# Editing a nanobody against a Paenibacillus DUF1048 domain-containing protein

Target, the DUF1048 domain-containing protein: MSINDIIVGKKKWRAHVSRVKALPQDYQIVYKEIQKYLFKVGTVELTDWTGLLSGIIDLFEEGAVLGKGVFEVTGSDVAAFCDDLIKDSNT

Starting nanobody (VHH), numbered sequentially along the chain: QVQLVESGGGLVQAGGSLRLSCAASGSTDNIIHTGWYRQAPGKQRELVAVIDRRGRTAYADSVEGRSTISSDNAKNTVYLQLSSLKPEDTAVYYCNAWAFDFDGEDGIEDYWGQGTQVTVSS

Structure prediction before any mutation:
Amino acid sequence: MSINDIIVGKKKWRAHVSRVKALPQDYQIVYKEIQKYLFKVGTVELTDWTGLLSGIIDLFEEGAVLGKGVFEVTGSDVAAFCDDLIKDSNT
Amino acid sequence: QVQLVESGGGLVQAGGSLRLSCAASGSTDNIIHTGWYRQAPGKQRELVAVIDRRGRTAYADSVEGRSTISSDNAKNTVYLQLSSLKPEDTAVYYCNAWAFDFDGEDGIEDYWGQGTQVTVSS
Repeated sequence: MSINDIIVGKKKWRAHVSRVKALPQDYQIVYKEIQKYLFKVGTVELTDWTGLLSGIIDLFEEGAVLGKGVFEVTGSDVAAFCDDLIKDSNT
Repeated sequence: QVQLVESGGGLVQAGGSLRLSCAASGSTDNIIHTGWYRQAPGKQRELVAVIDRRGRTAYADSVEGRSTISSDNAKNTVYLQLSSLKPEDTAVYYCNAWAFDFDGEDGIEDYWGQGTQVTVSS
């Protein structure tokens, strides 16, 4: 962890916020639930946490372009979706 | 929402030491990291030191070896110990929390204290 990592991390977060605000509302609602969930289980480092969120935003943008509802991307069990992503990032 | 109150600033002679305190209240469990920034007259605000939830720290080159950031989680307080102070360290020092805000639009927010003046005389 360095001073530059903190500065860059905040800039990346603000960029993520802009991308999420452009999504359909169902995606924005689920994204906020994912943030809450990841913070609760929060044993990941700050950089890993922002990396997970970046990947989720990529998936959501792709799903929205294809006209999918958010649960077609995550499945009906959003916590299981998050758990799988966390498991994959740790291995 | 997080509230931050800085204390411990003042006038000190060059070569002296000072301990700044940042007391946090409100949703303190949501804090991801706490940092100290400083702003000298006519200069941009700069990040000086940061501590995260795991106790990991980082320092700007300008204060490395002369500063220590630490936390007392029982008191929700973060300290910045400054030593070997130079006139160039004269600035307003601000505490910052980068914290999750579940009701906020952006999800994570900056929270700032009002600042504490540090003046190092030659």

All structures and binding outcomes here are computational estimates, and none was measured.

## 1. R56Q+Y59L+E105Q

R56Q+Y59L+E105Q left predicted affinity about level with the starting design, which remained the reference. The glutamines gave up salt bridges to target E45 and K21, while binder Q105 gained a backbone hydrogen bond with target K32. Position 59 still only grazed target I3. Neither bridge appeared essential.

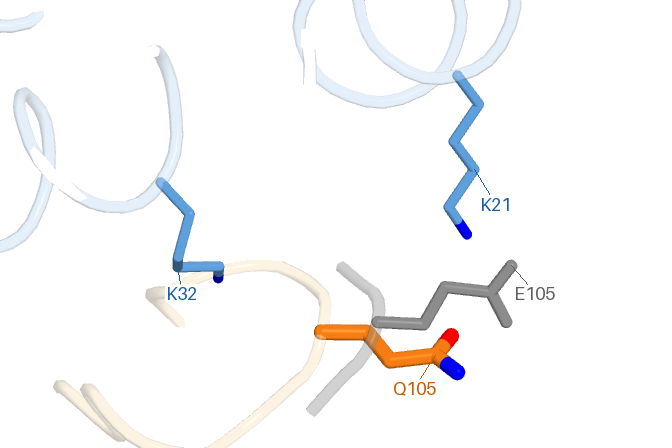
E105Q beside target K21 and K32, with the old side chain gray, the new one orange and target residues blue. These views use one predicted model apiece and draw its polar contacts as dashes; the discussion ignores those that don't recur across predictions.

## 2. N30I+R53S

With N30I+R53S, predicted affinity was higher, and this variant became the reference. In CDR1, I30 lay against target F39 as asparagine had, plausibly giving the aromatic ring a better, nonpolar partner. Position 53 had no stable contact before or after, though the two edits were not separated here.

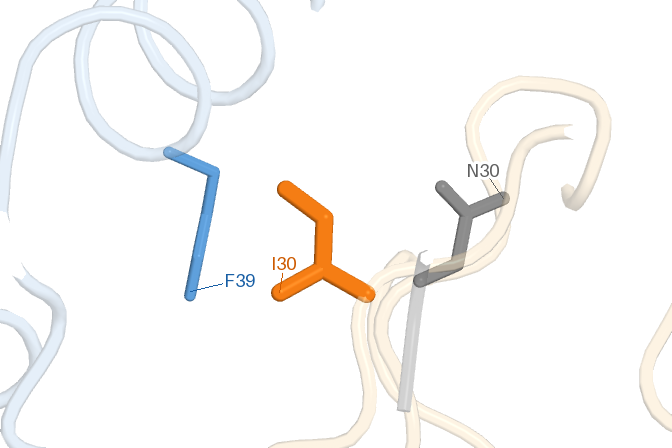
N30I beside target F39.

## 3. R56A+D110L

R56A+D110L was expected to reduce affinity greatly, and no reliable pose emerged. In the reference, binder R56 had contacted target M1 and E45, while CDR3 residue D110 formed salt bridges with target K10 and R14. Leucine cannot pair with those positive charges, which was probably the larger loss.

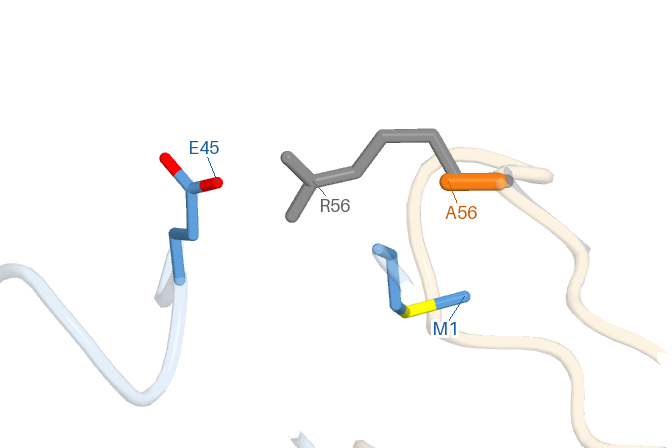
R56A laid onto the reference pose, with target M1 and E45.

## 4. T57I+E105P

T57I+E105P had a neutral predicted effect and was not kept. Before and after, binder position 57 only brushed target M1, and position 105 skimmed target K21 and K32, so little seemed to depend on either side chain.

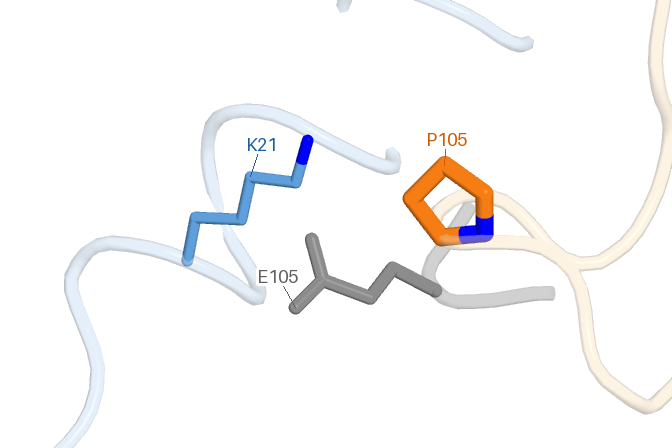
E105P beside target K21.

## 5. D106N+I108T

D106N+I108T roughly tied with the reference, which stayed. Binder N106 lost the salt bridge to target K21 and contact with V17, but kept its backbone hydrogen bond with W13. Binder T108 left target F39 and added a hydrogen bond to W13, perhaps offsetting those losses.

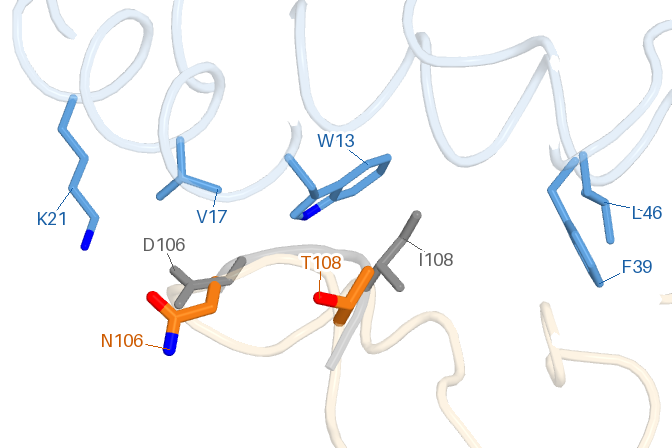
D106N+I108T among target W13, V17, K21, F39 and L46.

## 6. I108V+D110E

I108V+D110E weakened the modelled interaction. The smaller V108 held target W13 but lost F39, and E110 paired with target K10 but no longer with R14. Binder N96 also lost its hydrogen bond to that lysine. The carboxylate's placement may matter as well as its charge.

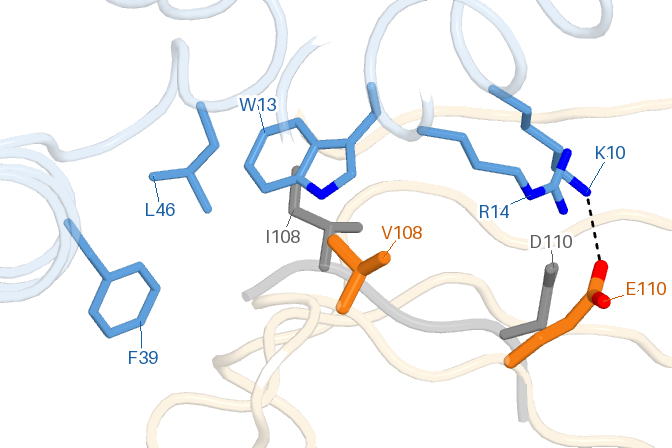
I108V+D110E with target K10, W13, R14, F39 and L46.

## 7. T57L+W98V+G104Y

T57L+W98V+G104Y was far inferior by the score, and the binder could not be placed with confidence. Binder W98 had rested against target K10 and W13, a surface that valine is probably too small to cover. Replacing G104 may also have disturbed its backbone hydrogen bond with target K32.

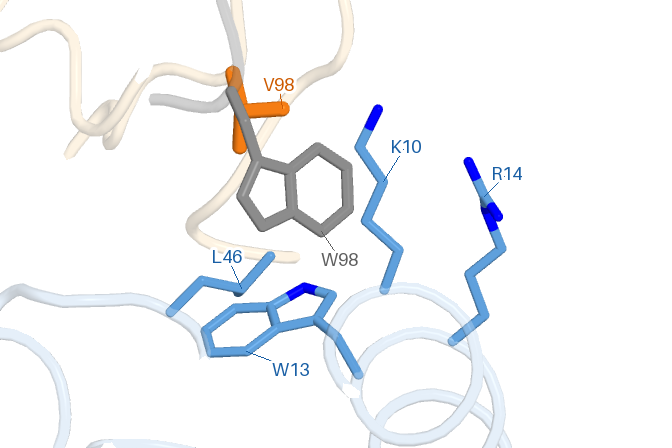
W98V with target K10, W13, R14 and L46.

## 8. Y59Q+G104P

For Y59Q+G104P, predicted affinity was lower. Binder position 59 stayed marginal to target I3, whereas P104 lost the backbone hydrogen bond with target K32. Proline restricts the backbone and lacks an amide hydrogen, either of which could have hurt this part of CDR3.

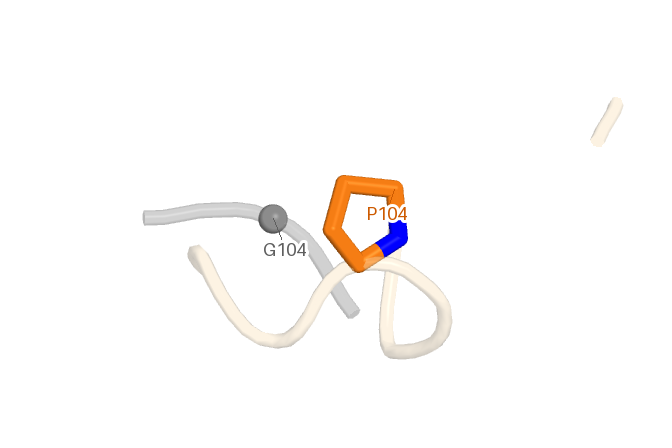
G104P, with no target residue near enough to be drawn.

## 9. R54V+A58Y+G104T

The predicted effect of R54V+A58Y+G104T was negative. V54 lost the salt bridge to target E45, while T104 preserved the backbone bond with target K32. Y58 reached target I6 in addition to M1, S2 and I3, but binder D52 came away from M1. The larger ring may have crowded the target's N-terminus.

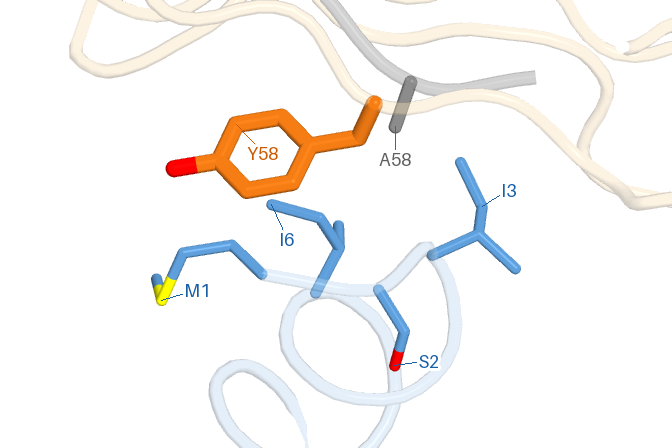
A58Y beside target M1, S2, I3 and I6.

## 10. Y59F+F102G

Y59F+F102G made little difference to predicted affinity and was not adopted. Removing the ring at binder position 102 ended its packing against target K36 and K40. New polar contacts may have compensated: binder G102 and D106 made backbone hydrogen bonds with target K32 and Q35, respectively, and binder E105 paired with target K21.

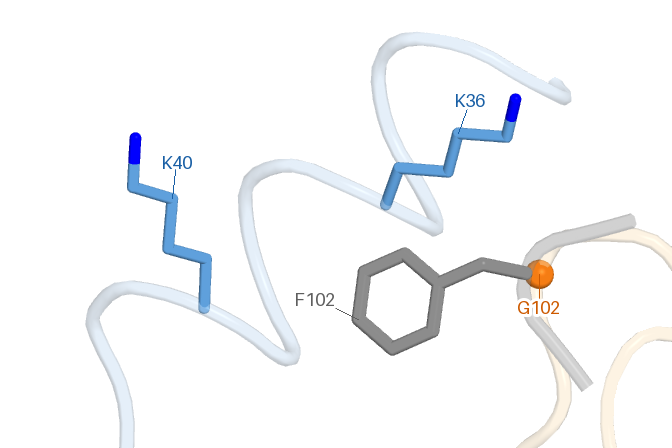
F102G beside target K36 and K40.

## 11. S53R+W98F+I108V

S53R+W98F+I108V was expected to reduce affinity. Binder F98 kept target K10 but exchanged W13 for L46. V108 lost target F39, which the restored R53 now touched. Poorer aromatic coverage of target W13 was one possible cause, although binder F100 moved against it.

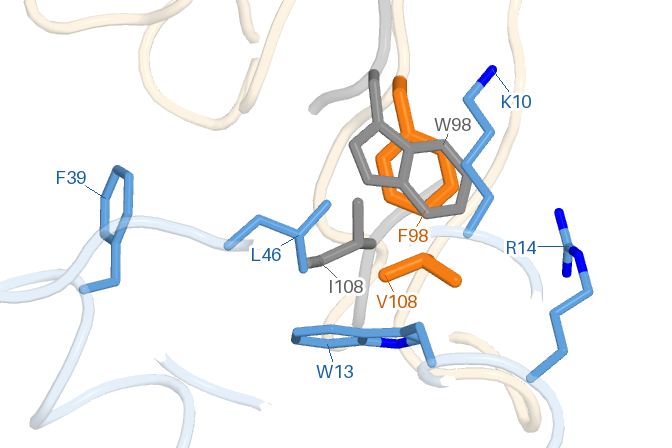
W98F+I108V among target K10, W13, R14, F39 and L46.

## 12. W98Q+G107T

With W98Q+G107T, the modelled interaction became much weaker. Q98 lost target W13 and only skimmed I7, V8 and K10, while position 107 remained peripheral. The binder shifted onto target I7, and its Y37 lost the hydrogen bond to target K10. This suggested that the binder's broad tryptophan ring had anchored the pose.

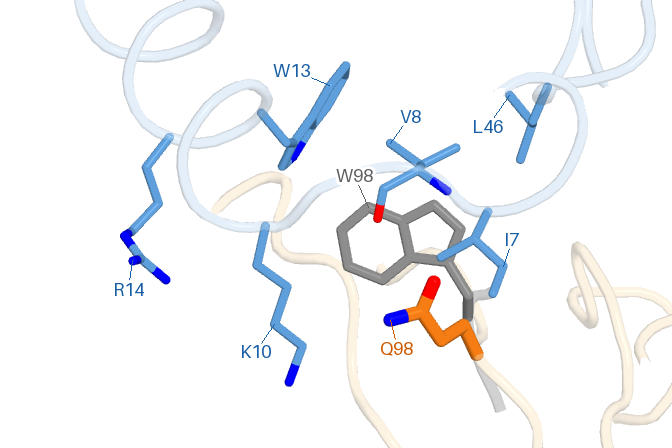
W98Q with target I7, V8, K10, W13, R14 and L46.

## 13. S53G+R56S+D110S

S53G+R56S+D110S gave much lower predicted affinity. The short, neutral S110 formed neither salt bridge to target K10 and R14. The pose moved, and binder positions 54 and 56 both lost target E45. Since variant 1 had tolerated losing R56, the missing acid at 110 seemed the likelier cause.

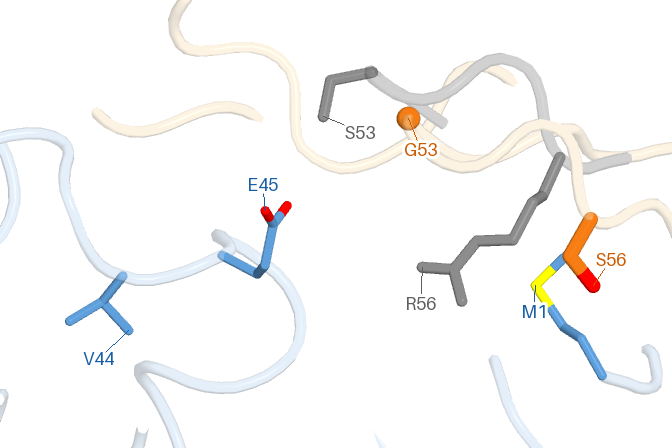
R56S+S53G with target M1, V44 and E45.

## 14. Y59F+D106E

Y59F+D106E was on a par with the reference by the score and did not replace it. The longer E106 switched its salt bridge from target K21 to R14, keeping its contacts with W13 and V17. Either basic partner apparently served. Binder F59 stayed at the fringe, near target I3.

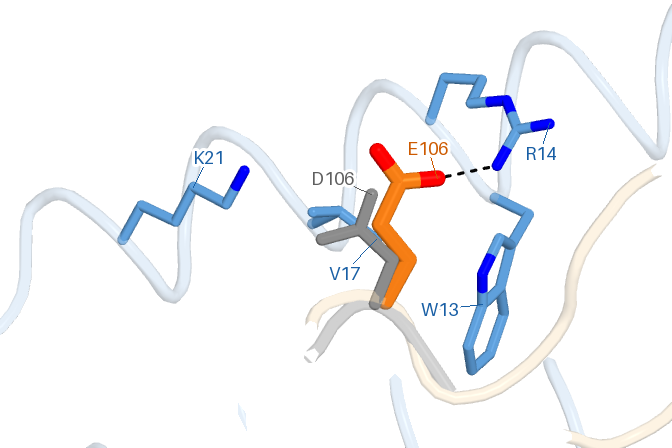
D106E among target W13, R14, V17 and K21.

## 15. R56K+A58V+N96T

R56K+A58V+N96T had a strongly negative predicted effect. K56 lost the bridge to target E45, while V58 kept alanine's partners. Target K10 lost its hydrogen bonds from both binder position 96 and framework residue Y37. Threonine may have been too short to sustain that polar network.

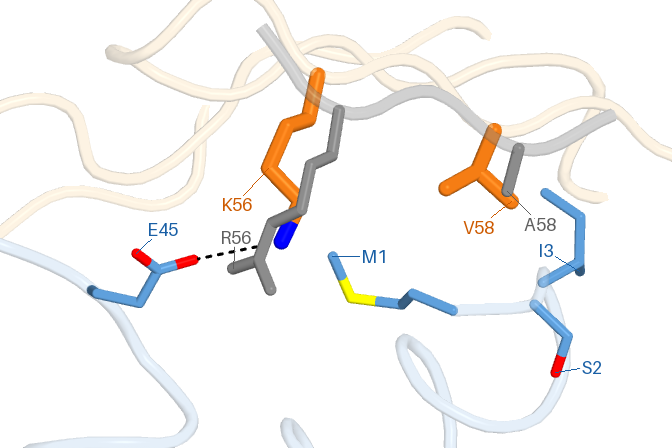
A58V+R56K with target M1, S2, I3 and E45.

## 16. H33L+D101A

H33L+D101A was inferior by the score. L33 still lay against target I6, and A101 gave up only a faint contact with target K32. Elsewhere, some packing slipped, including binder I108 against target F39, but the contacts offered no clear explanation.

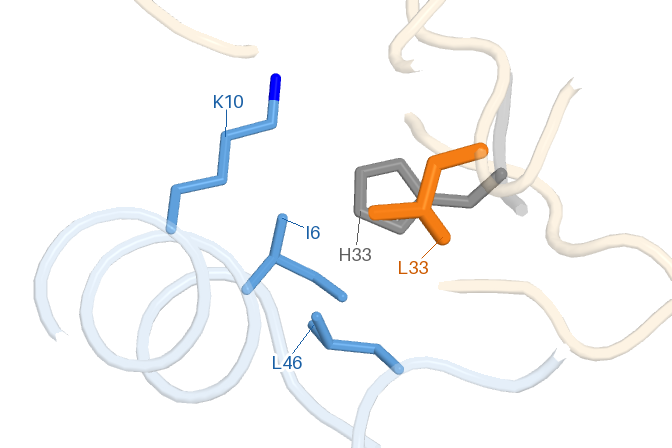
H33L beside target I6, K10 and L46.

## 17. T28V+T34I+E105P

T28V+T34I+E105P was expected to enhance affinity and became the reference. Neither CDR1 position had a stable target contact, and P105 merely grazed target K32. The benefit was probably indirect: binder F100 gained target L46 and W49, and binder F102 gained target Q35 while leaving K40. E105P had been neutral alongside T57I, hinting that the CDR1 edits contributed.

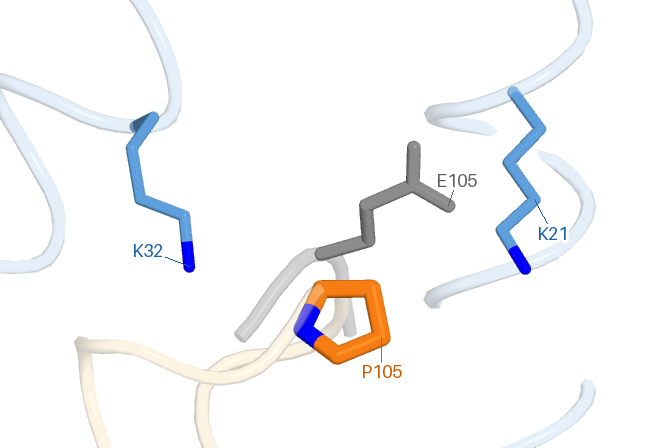
E105P beside target K21 and K32.

## 18. H33Y+W98F

After H33Y+W98F, predicted affinity was lower. Y33 added target K10 to its contact with I6, and F98 kept both K10 and W13. However, binder F100 lost target F39, and binder F102 lost target W49. Even with the same partners, the smaller ring at 98 may have supported CDR3 less well.

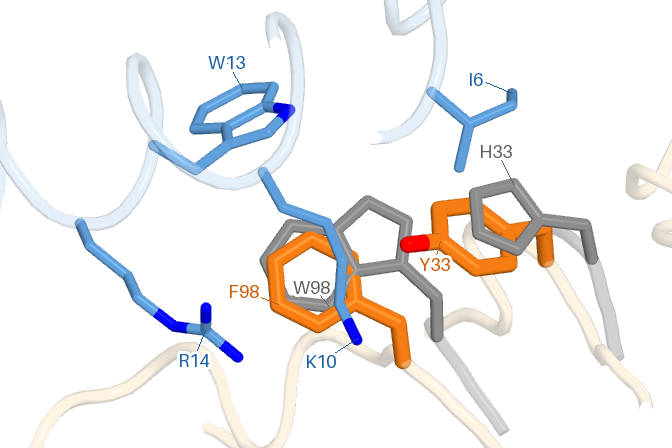
W98F+H33Y with target I6, K10, W13 and R14.

## 19. F102L+I108V

F102L+I108V made the modelled interaction far weaker. Binder F102 had nestled among target Q35, K36, F39 and W49; in a shifted pose, L102 met K21 and K32 instead. V108 lost target W49 and its backbone bond with W13. Glycine at 102 had been tolerated in an earlier reference, so the valine, the pairing or the rearranged loop may have been responsible.

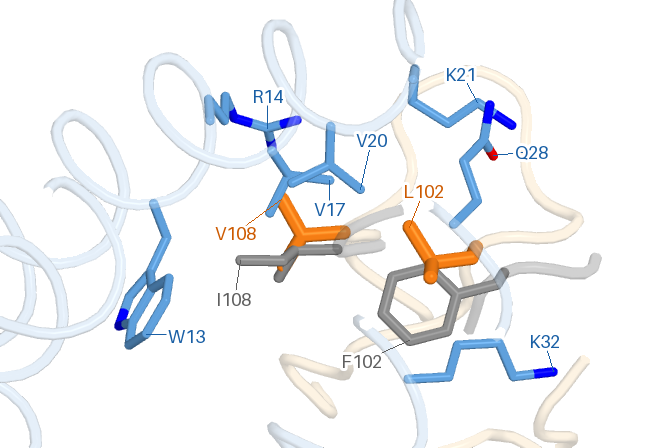
F102L+I108V, with the old binder laid onto the new pose, among target W13, R14, V17, V20, K21, Q28 and K32.

## The resulting design

Variant 17 was the best overall, carrying T28V+N30I+T34I+R53S+E105P, with predicted affinity far above that of the start.

Its sequence: QVQLVESGGGLVQAGGSLRLSCAASGSVDIIIHIGWYRQAPGKQRELVAVIDSRGRTAYADSVEGRSTISSDNAKNTVYLQLSSLKPEDTAVYYCNAWAFDFDGPDGIEDYWGQGTQVTVSS

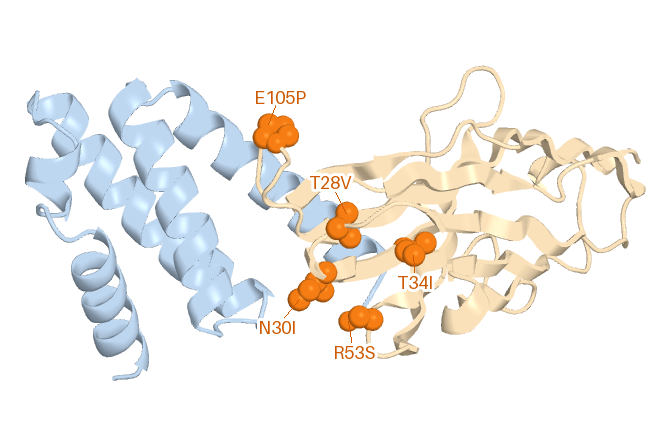
The whole final complex, with the target pale blue, the binder pale orange and side chains that differ from the start as orange spheres.

## What this target wants from a binder

The predictions favored a precise polar setting for target K10: hydrogen bonds from binder Y37 and N96, and an aspartate at 110 that also reached target R14. Beside it, they favored tryptophan at binder position 98, against target K10 and W13. Every variant that altered 96, 98 or 110 fared worse, even with conservative replacements, although each carried other edits too.

They also favored nonpolar cover for target F39, L46 and W49, supplied by binder I30, I32, F100, F102 and I108. Binder L47, V50 and a small A58 covered the target's N-terminal stretch, and hydrophobic residues at binder positions 28 and 34 accompanied a gain without steady target contact.

Charges at binder positions 56, 105 and 106 appeared dispensable. Beyond protecting the contacts around target K10, the predictions argued against valine at binder position 108, larger residues at 58 and replacing glycine at 104, all of which occurred only in variants with lower predicted affinity.